A leucine set among the acidic side chains of a helix marks the centre of this site on the target, a DUF2524 family protein from Bacillaceae. The binder is a nanobody, numbered sequentially along its chain. Every structure and effect here is computed rather than measured, by comparing predicted interfaces.

Target sequence: MVTNNELEHFLNKVQSVVDQGLDELLETKMIRENDPSDYSYIQFQLHELVEESDQLMKKFPDQHEQLSDVQQKIKEIQEVMVKGIF

Starting nanobody: QVQLQESGGGLVQTGGSLRLSCKASGRGLILRIVAWSRQAPGKQREFVASIRVSTGSTYYSGSVKGRFTVSRDNAKETVYLQMNDLKPEDSAVYYCAAPFVDSGLSVKSVKEYWGRGTQVTVSS

The predicted pose of the binder on its target:
Amino acid sequence: MVTNNELEHFLNKVQSVVDQGLDELLETKMIRENDPSDYSYIQFQLHELVEESDQLMKKFPDQHEQLSDVQQKIKEIQEVMVKGIF
Amino acid sequence: QVQLQESGGGLVQTGGSLRLSCKASGRGLILRIVAWSRQAPGKQREFVASIRVSTGSTYYSGSVKGRFTVSRDNAKETVYLQMNDLKPEDSAVYYCAAPFVDSGLSVKSVKEYWGRGTQVTVSS
């Protein structure tokens, strides 16, 4: 149902955005004293990925567990971005 | 376990240069960010510079921008801080540090690893 190309493309996109978000979070943690990063662009991209995962789960129920696991990992990053802003 | 070791500190005259090294070691080590900080006697530790190891993107505090350069070797095991046009106010113990994520994407388990520091003294 979800082709290897569609799922692989989505997972690569997730990994790219998550890596960028993690780099932003970790850099901010090390700098953090006076000038935290602006997360708004990454948060927007993460939100779009959560929406895409929801669409893929509806279209391809046999992929539900894998896509749900990915979605959970995205939401963990979003949560830390909210808590890490002082 | 991640271990960081700074080297290259010493005594230098105003206007001089030094290069610090930060060597990271540890099983399964993947560094994402390496930062340099410094602490002078009686002062709070302050951020100096950082590098995103994967991309080489760097960030500098205003006090060192234009004088200091952070870089990494090809193996990404050593990060350098090139310090040029040194001033007495640059005198401090310099530390390298890295956040470490042990597994997966869990930012809730991030630990900070700090080196023991290396002394830089800039004489008038």

Each round makes substitutions in the reference, the best binder so far, beginning with this one.

Real talk, is it bad news to change isoleucine 33 to arginine, arginine 52 to lysine and proline 99 to methionine? Ile33 in CDR1 touches target Asp23, Leu26 and Glu27, Arg52 in CDR2 salt-bridges target Glu24 and Glu27, and Pro99 in CDR3 rests on target Leu26 and Met30.

Prediction: Yes, binding suffers badly. No reliable complex emerges, and the blame cannot be divided among the substitutions.

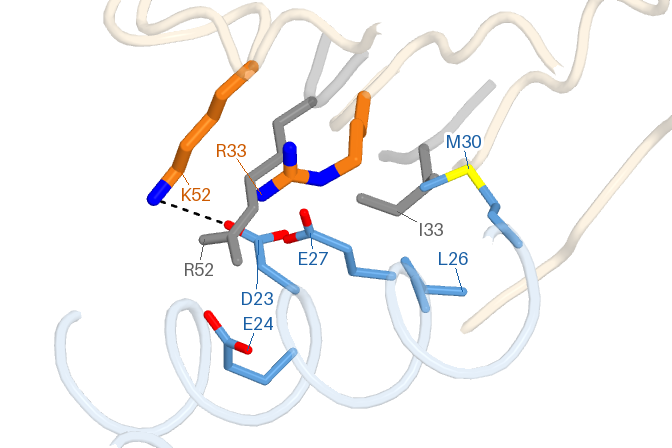
Isoleucine 33 to arginine and arginine 52 to lysine near target Asp23, Glu24 and Glu27, with old side chains gray, new ones orange and target residues blue. Here and below, any dashes link polar atoms that lie close in one sampled model; only those that persist from model to model count as bonds in the text.

How does affinity respond to changing alanine 97 to tyrosine? This CDR3 alanine just grazes target Met30.

Prediction: Affinity falls, and the binder's placement becomes uncertain. There may be too little room for an aromatic ring.

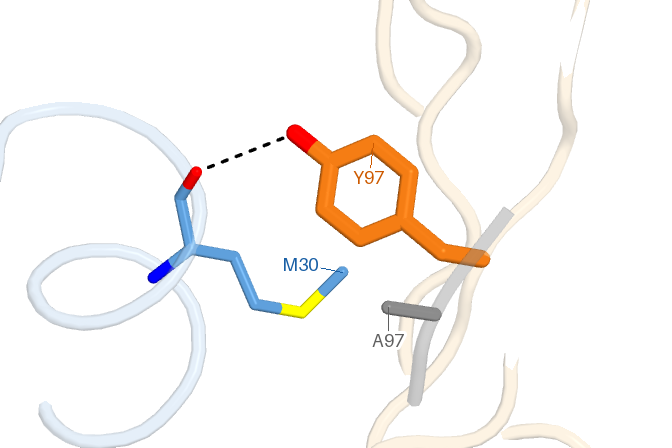
Alanine 97 to tyrosine, beside target Met30.

Does changing isoleucine 33 to asparagine, proline 99 to phenylalanine and glutamate 112 to tyrosine hurt binding? The first two touch target Leu26, while Glu112 in CDR3 salt-bridges target Lys29.

Prediction: Yes, it hurts. The complex is too uncertain to show why, though tyrosine lacks the charge for that bridge.

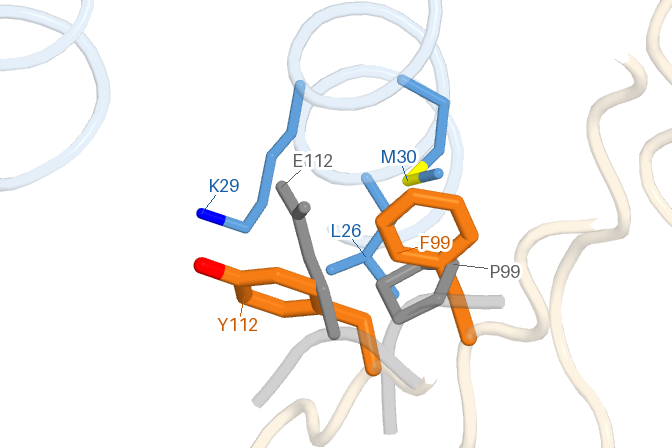
Glutamate 112 to tyrosine and proline 99 to phenylalanine, overlaid on the earlier pose near target Leu26, Lys29 and Met30.

Is it bad news to change isoleucine 33 to phenylalanine and leucine 105 to glycine? Ile33 sits against target Leu26, and Leu105 in CDR3 against target Val18 and Lys73.

Prediction: Yes, binding suffers greatly, with no dependable placement. Added bulk at one position or lost nonpolar surface at the other could be responsible.

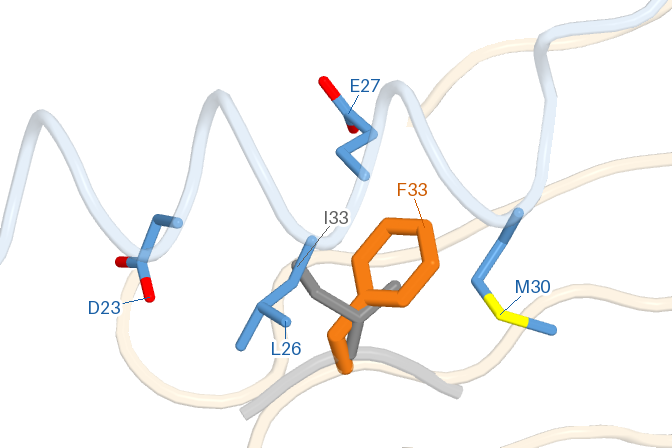
Isoleucine 33 to phenylalanine, overlaid on the earlier pose near target Asp23, Leu26 and Glu27.

What happens to affinity on changing isoleucine 33 to phenylalanine, proline 99 to leucine and lysine 108 to leucine? Ile33 and Pro99 share target Leu26, while Lys108 in CDR3 has no lasting contact.

Prediction: Affinity falls, and the geometry is unresolved. Larger side chains may crowd the target helix.

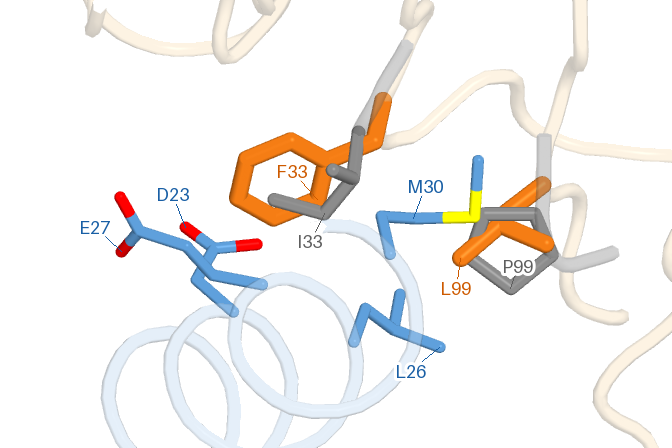
Isoleucine 33 to phenylalanine and proline 99 to leucine, near target Leu26 and Met30.

Does changing arginine 52 to glutamate, tyrosine 59 to alanine and leucine 105 to glycine hurt? These touch, respectively, the target's Glu24 and Glu27, its Ile31, and its Val18 and Lys73.

Prediction: Yes, binding weakens sharply, and no trustworthy complex forms. Glutamate may repel the acidic patch, though the other substitutions also remove contact surface.

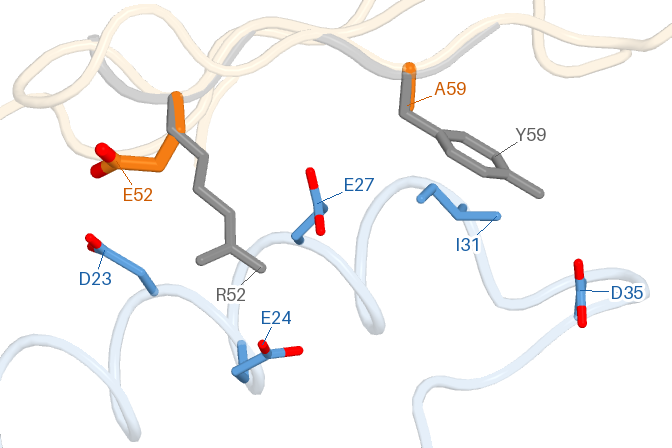
Arginine 52 to glutamate and tyrosine 59 to alanine, overlaid on the earlier pose near target Glu24, Glu27 and Ile31.

Frankly, is changing isoleucine 33 to asparagine, proline 99 to glutamine and glutamate 112 to aspartate bad news? Between them, the old residues cover target Leu26, Lys29 and Met30.

Prediction: Yes, binding suffers severely, and the placement is unclear. Polar amides probably suit the target's leucine and methionine poorly.

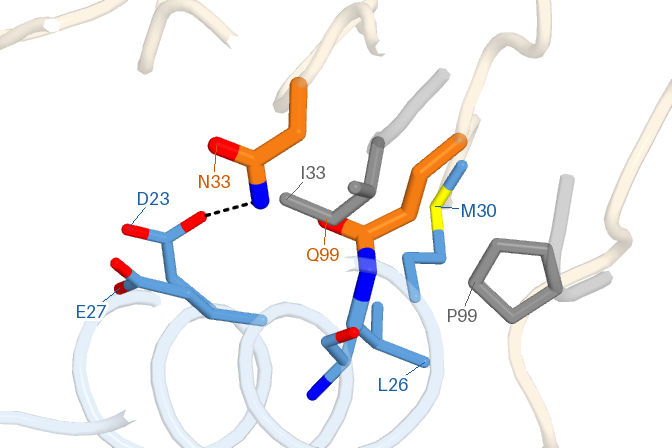
Isoleucine 33 to asparagine and proline 99 to glutamine, near target Leu26 and Met30.

How does affinity respond to changing serine 54 to lysine and proline 99 to valine? Ser54 in CDR2 brushes target Asp23, and Pro99 lies on target Leu26 and Met30.

Prediction: Affinity rises, and this becomes the reference. Lys54 salt-bridges target Asp19, Val99 keeps proline's partners, and binder Val107 gains target Glu76 and Ile77. The new charge pair is a plausible cause, but neither substitution is tested alone.

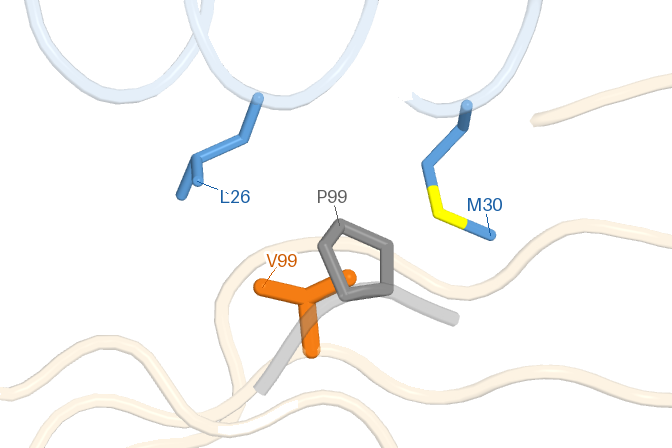
Proline 99 to valine, beside target Leu26 and Met30.

Does changing valine 99 to glycine, glycine 104 to arginine and serine 106 to threonine, all in CDR3, hurt binding? Val99 contacts target Leu26 and Met30, Gly104 grazes target Gln15, and Ser106 skims target Lys73 and Glu76.

Prediction: No, it helps, and all three join the reference. Arg104 makes a backbone hydrogen bond to target Lys73, while Gly99 and Thr106 touch only lightly. Binder Ile33 gains target Glu27 and Met30, perhaps because glycine leaves it room.

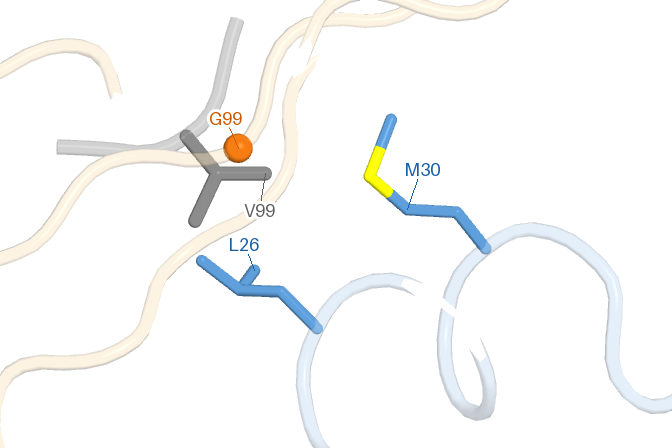
Valine 99 to glycine, beside target Leu26 and Met30.

Is it bad news to change isoleucine 33 to valine, alanine 98 to leucine and arginine 104 to aspartate? Ile33 spans target Asp23, Leu26, Glu27 and Met30, Ala98 brushes that methionine, and Arg104 bonds to target Lys73.

Prediction: Yes, binding suffers heavily. The binder shifts, its Val33 misses target Asp23, and its Val107 leaves target Leu22. Asp104 keeps the backbone bond, so the cause probably lies elsewhere.

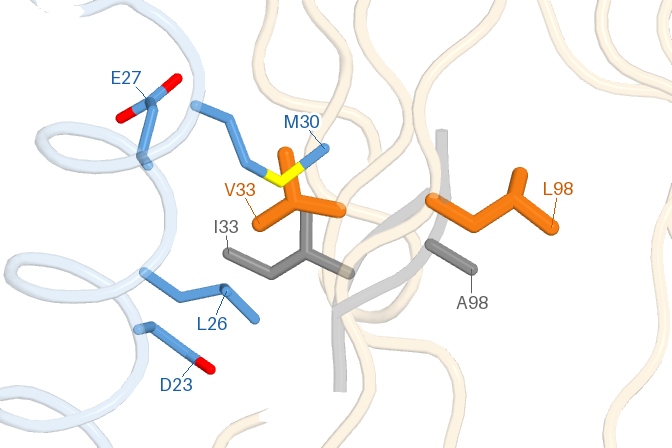
Isoleucine 33 to valine and alanine 98 to leucine, near target Asp23, Leu26 and Met30.

What happens to affinity on changing isoleucine 33 to tryptophan and glutamate 112 to tryptophan? Ile33 lies along the target's central helix, and Glu112 meets target Lys29 and Met30.

Prediction: Affinity falls steeply, with no credible bound arrangement. Such large rings may hold the surfaces apart.

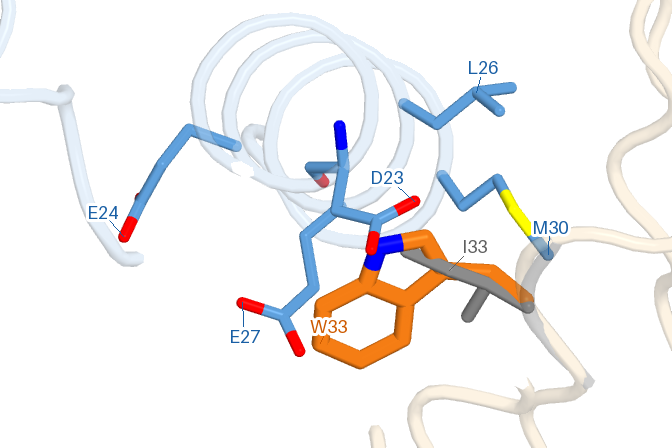
Isoleucine 33 to tryptophan, overlaid on the earlier pose near target Leu26, Glu27 and Met30.

Does changing arginine 52 to glycine hurt binding? The arginine leans on target Asp23 and pairs with target Glu24 and Glu27.

Prediction: Yes, it hurts. Gly52 makes no stable contact, and the lost salt bridges probably outweigh one gained between binder Glu112 and target Lys29.

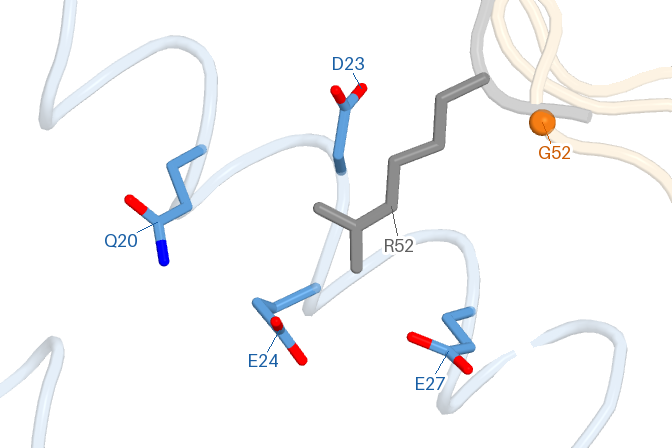
Arginine 52 to glycine, near target Asp23, Glu24 and Glu27.

Honestly, is changing glycine 99 to lysine and phenylalanine 100 to tyrosine bad news? Both CDR3 residues graze target Leu26, and Gly99 also target Met30.

Prediction: Yes, binding suffers. Lys99 presses on target Leu26 and Met30, Tyr100 finds no steady partner, and binder Arg32 loses packing against target Asp19. A charge on this nonpolar patch may cost more than the added contact repays.

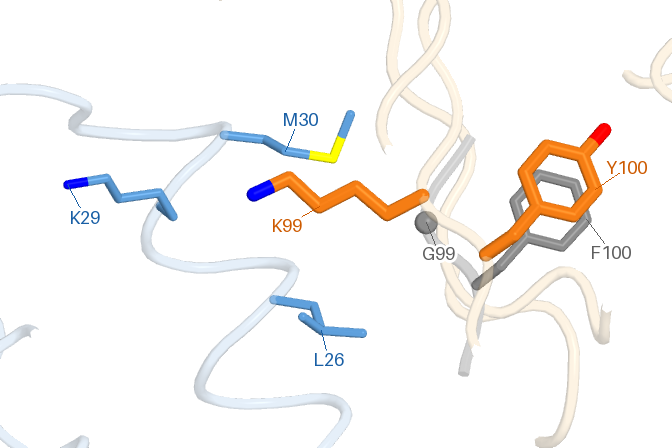
Glycine 99 to lysine and phenylalanine 100 to tyrosine, near target Leu26, Lys29 and Met30.

How does affinity respond to changing threonine 106 to valine? The threonine lightly touches target Leu22 and Lys73.

Prediction: Affinity falls. Val106 only skims target Glu76, and binder Arg104 loses its backbone bond to target Lys73. Since the side chains are similar in shape, the hydroxyl may help position the loop.

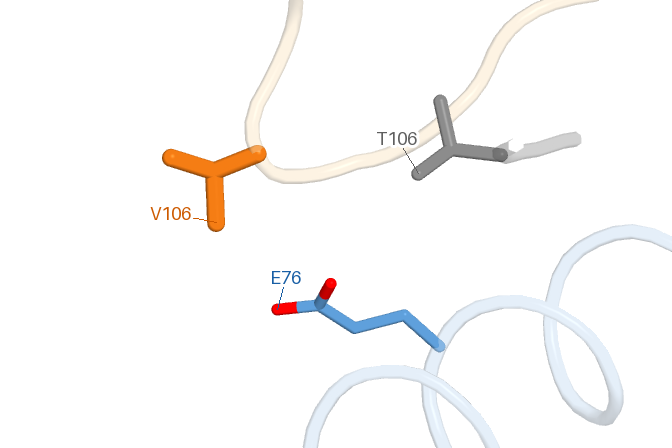
Threonine 106 to valine beside target Glu76, with the old binder overlaid on the new pose.

Does changing isoleucine 33 to leucine, arginine 52 to histidine and phenylalanine 100 to glycine hurt? Ile33 reaches from target Asp23 to Met30, Arg52 bridges target Glu24 and Glu27, and Phe100 brushes target Leu26.

Prediction: Yes, it hurts binding greatly. Leu33 loses target Asp23, and His52 hydrogen-bonds to that aspartate but makes neither salt bridge. The missing bridges probably contribute, as with glycine at this position.

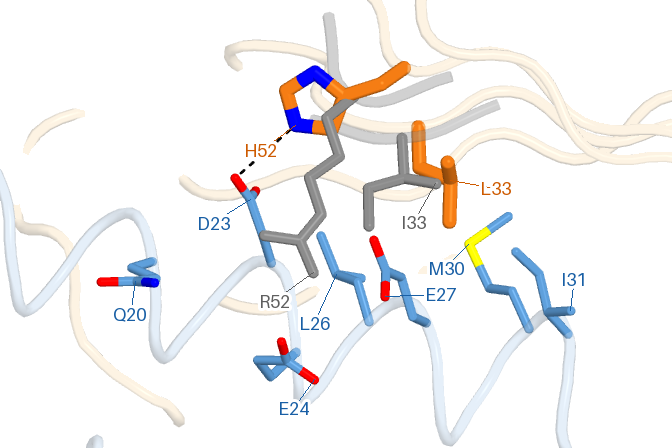
Isoleucine 33 to leucine and arginine 52 to histidine, near target Asp23, Glu24 and Glu27.

Is changing leucine 105 to arginine bad news for binding? In the reference, this leucine makes only glancing contact with target Val18, Asp19, Leu22 and Lys73.

Prediction: No, good news: binding rises, and this becomes the reference. Arg105 lies against target Gln15 and Leu22 and salt-bridges target Asp19. Its long stem and charged tip seem to suit a spot where nonpolar and acidic surfaces meet.

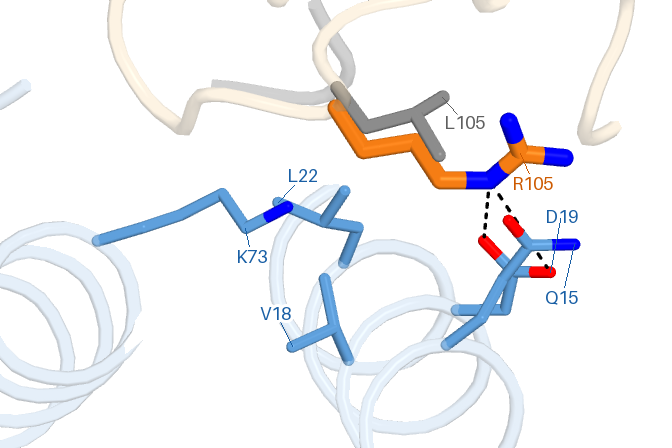
Leucine 105 to arginine, near target Gln15, Asp19 and Leu22.

What happens to affinity on changing arginine 32 to tyrosine and phenylalanine 100 to serine? Arg32 in CDR1 salt-bridges target Asp19 and Asp23 and rests on target Leu26, which Phe100 grazes.

Prediction: Affinity falls sharply. Tyr32 holds no consistent contact, Ser100 still grazes the leucine, and binder Arg52 and Lys54 lose their bridges to target Glu24 and Asp19, respectively. A disrupted charge network is the likely reason.

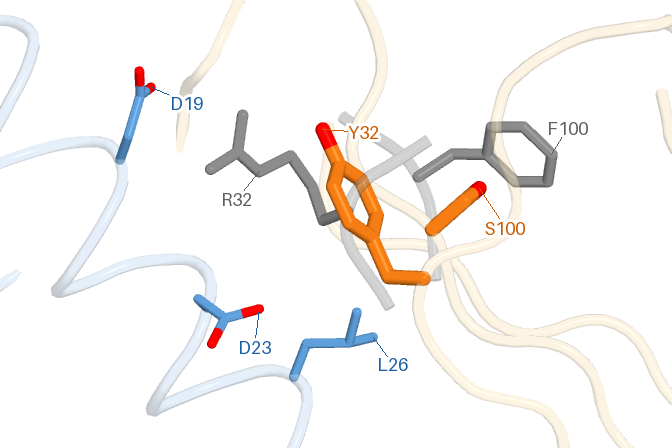
Arginine 32 to tyrosine and phenylalanine 100 to serine, near target Asp19, Asp23 and Leu26.

Does changing arginine 32 to tyrosine, serine 50 to glutamate and tyrosine 59 to methionine hurt? Arg32 pairs with target Asp19 and Asp23, while in CDR2 Ser50 brushes target Glu27 and Ile31, and Tyr59 leans on that glutamate.

Prediction: Yes, binding weakens greatly, and the binder cannot be placed reliably. Losing a positive charge and adding a negative one probably suits this acidic helix poorly.

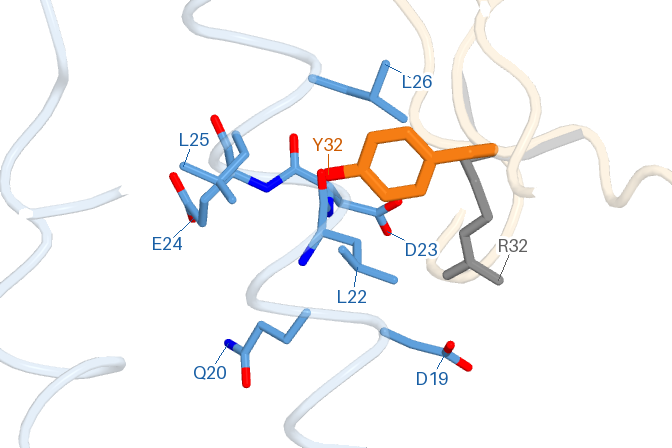
Arginine 32 to tyrosine, overlaid on the earlier pose near target Asp19, Asp23 and Leu26.

The best design overall, predicted to bind far better than the start, carries serine 54 to lysine, proline 99 to glycine, glycine 104 to arginine, leucine 105 to arginine and serine 106 to threonine.

Final nanobody: QVQLQESGGGLVQTGGSLRLSCKASGRGLILRIVAWSRQAPGKQREFVASIRVKTGSTYYSGSVKGRFTVSRDNAKETVYLQMNDLKPEDSAVYYCAAGFVDSRRTVKSVKEYWGRGTQVTVSS

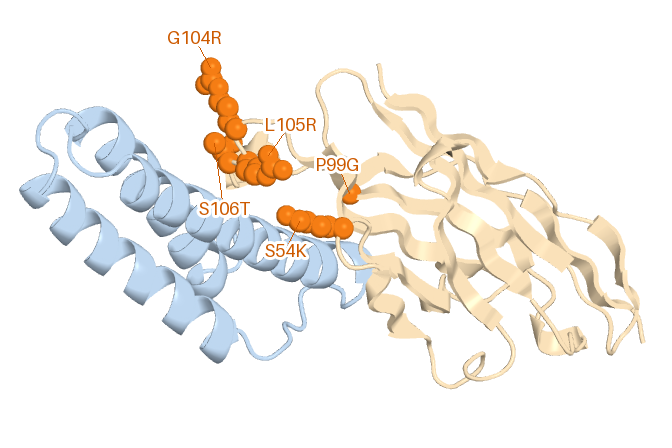
The whole final complex, with the target pale blue, the binder pale orange and side chains that differ from the start as orange spheres.

What does this target want from a binder? The predictions favor long, positive side chains along its acidic helix. Binder Arg32 meets target Asp19 and Asp23, Arg52 meets target Glu24 and Glu27, and Lys54 and Arg105 converge on target Asp19. The evidence is cleanest for Arg52 and Arg105, each tested by a single substitution.

Around target Leu26 and Met30, they favor isoleucine at binder position 33 and small residues at 97 to 99. Binder Val107 and Val110 cover nonpolar surface including target Leu22, Leu26, Val80 and Phe86, though neither is varied. Binder Glu112 pairs with target Lys29, and threonine is preferred to valine at binder position 106, beside target Lys73.

Designs are predicted to fare worse when they give up the binder's Arg32 or Arg52, bring acids toward the acidic patch, or put bulky or polar groups at binder positions 33 and 99, although most of that evidence comes from combined substitutions.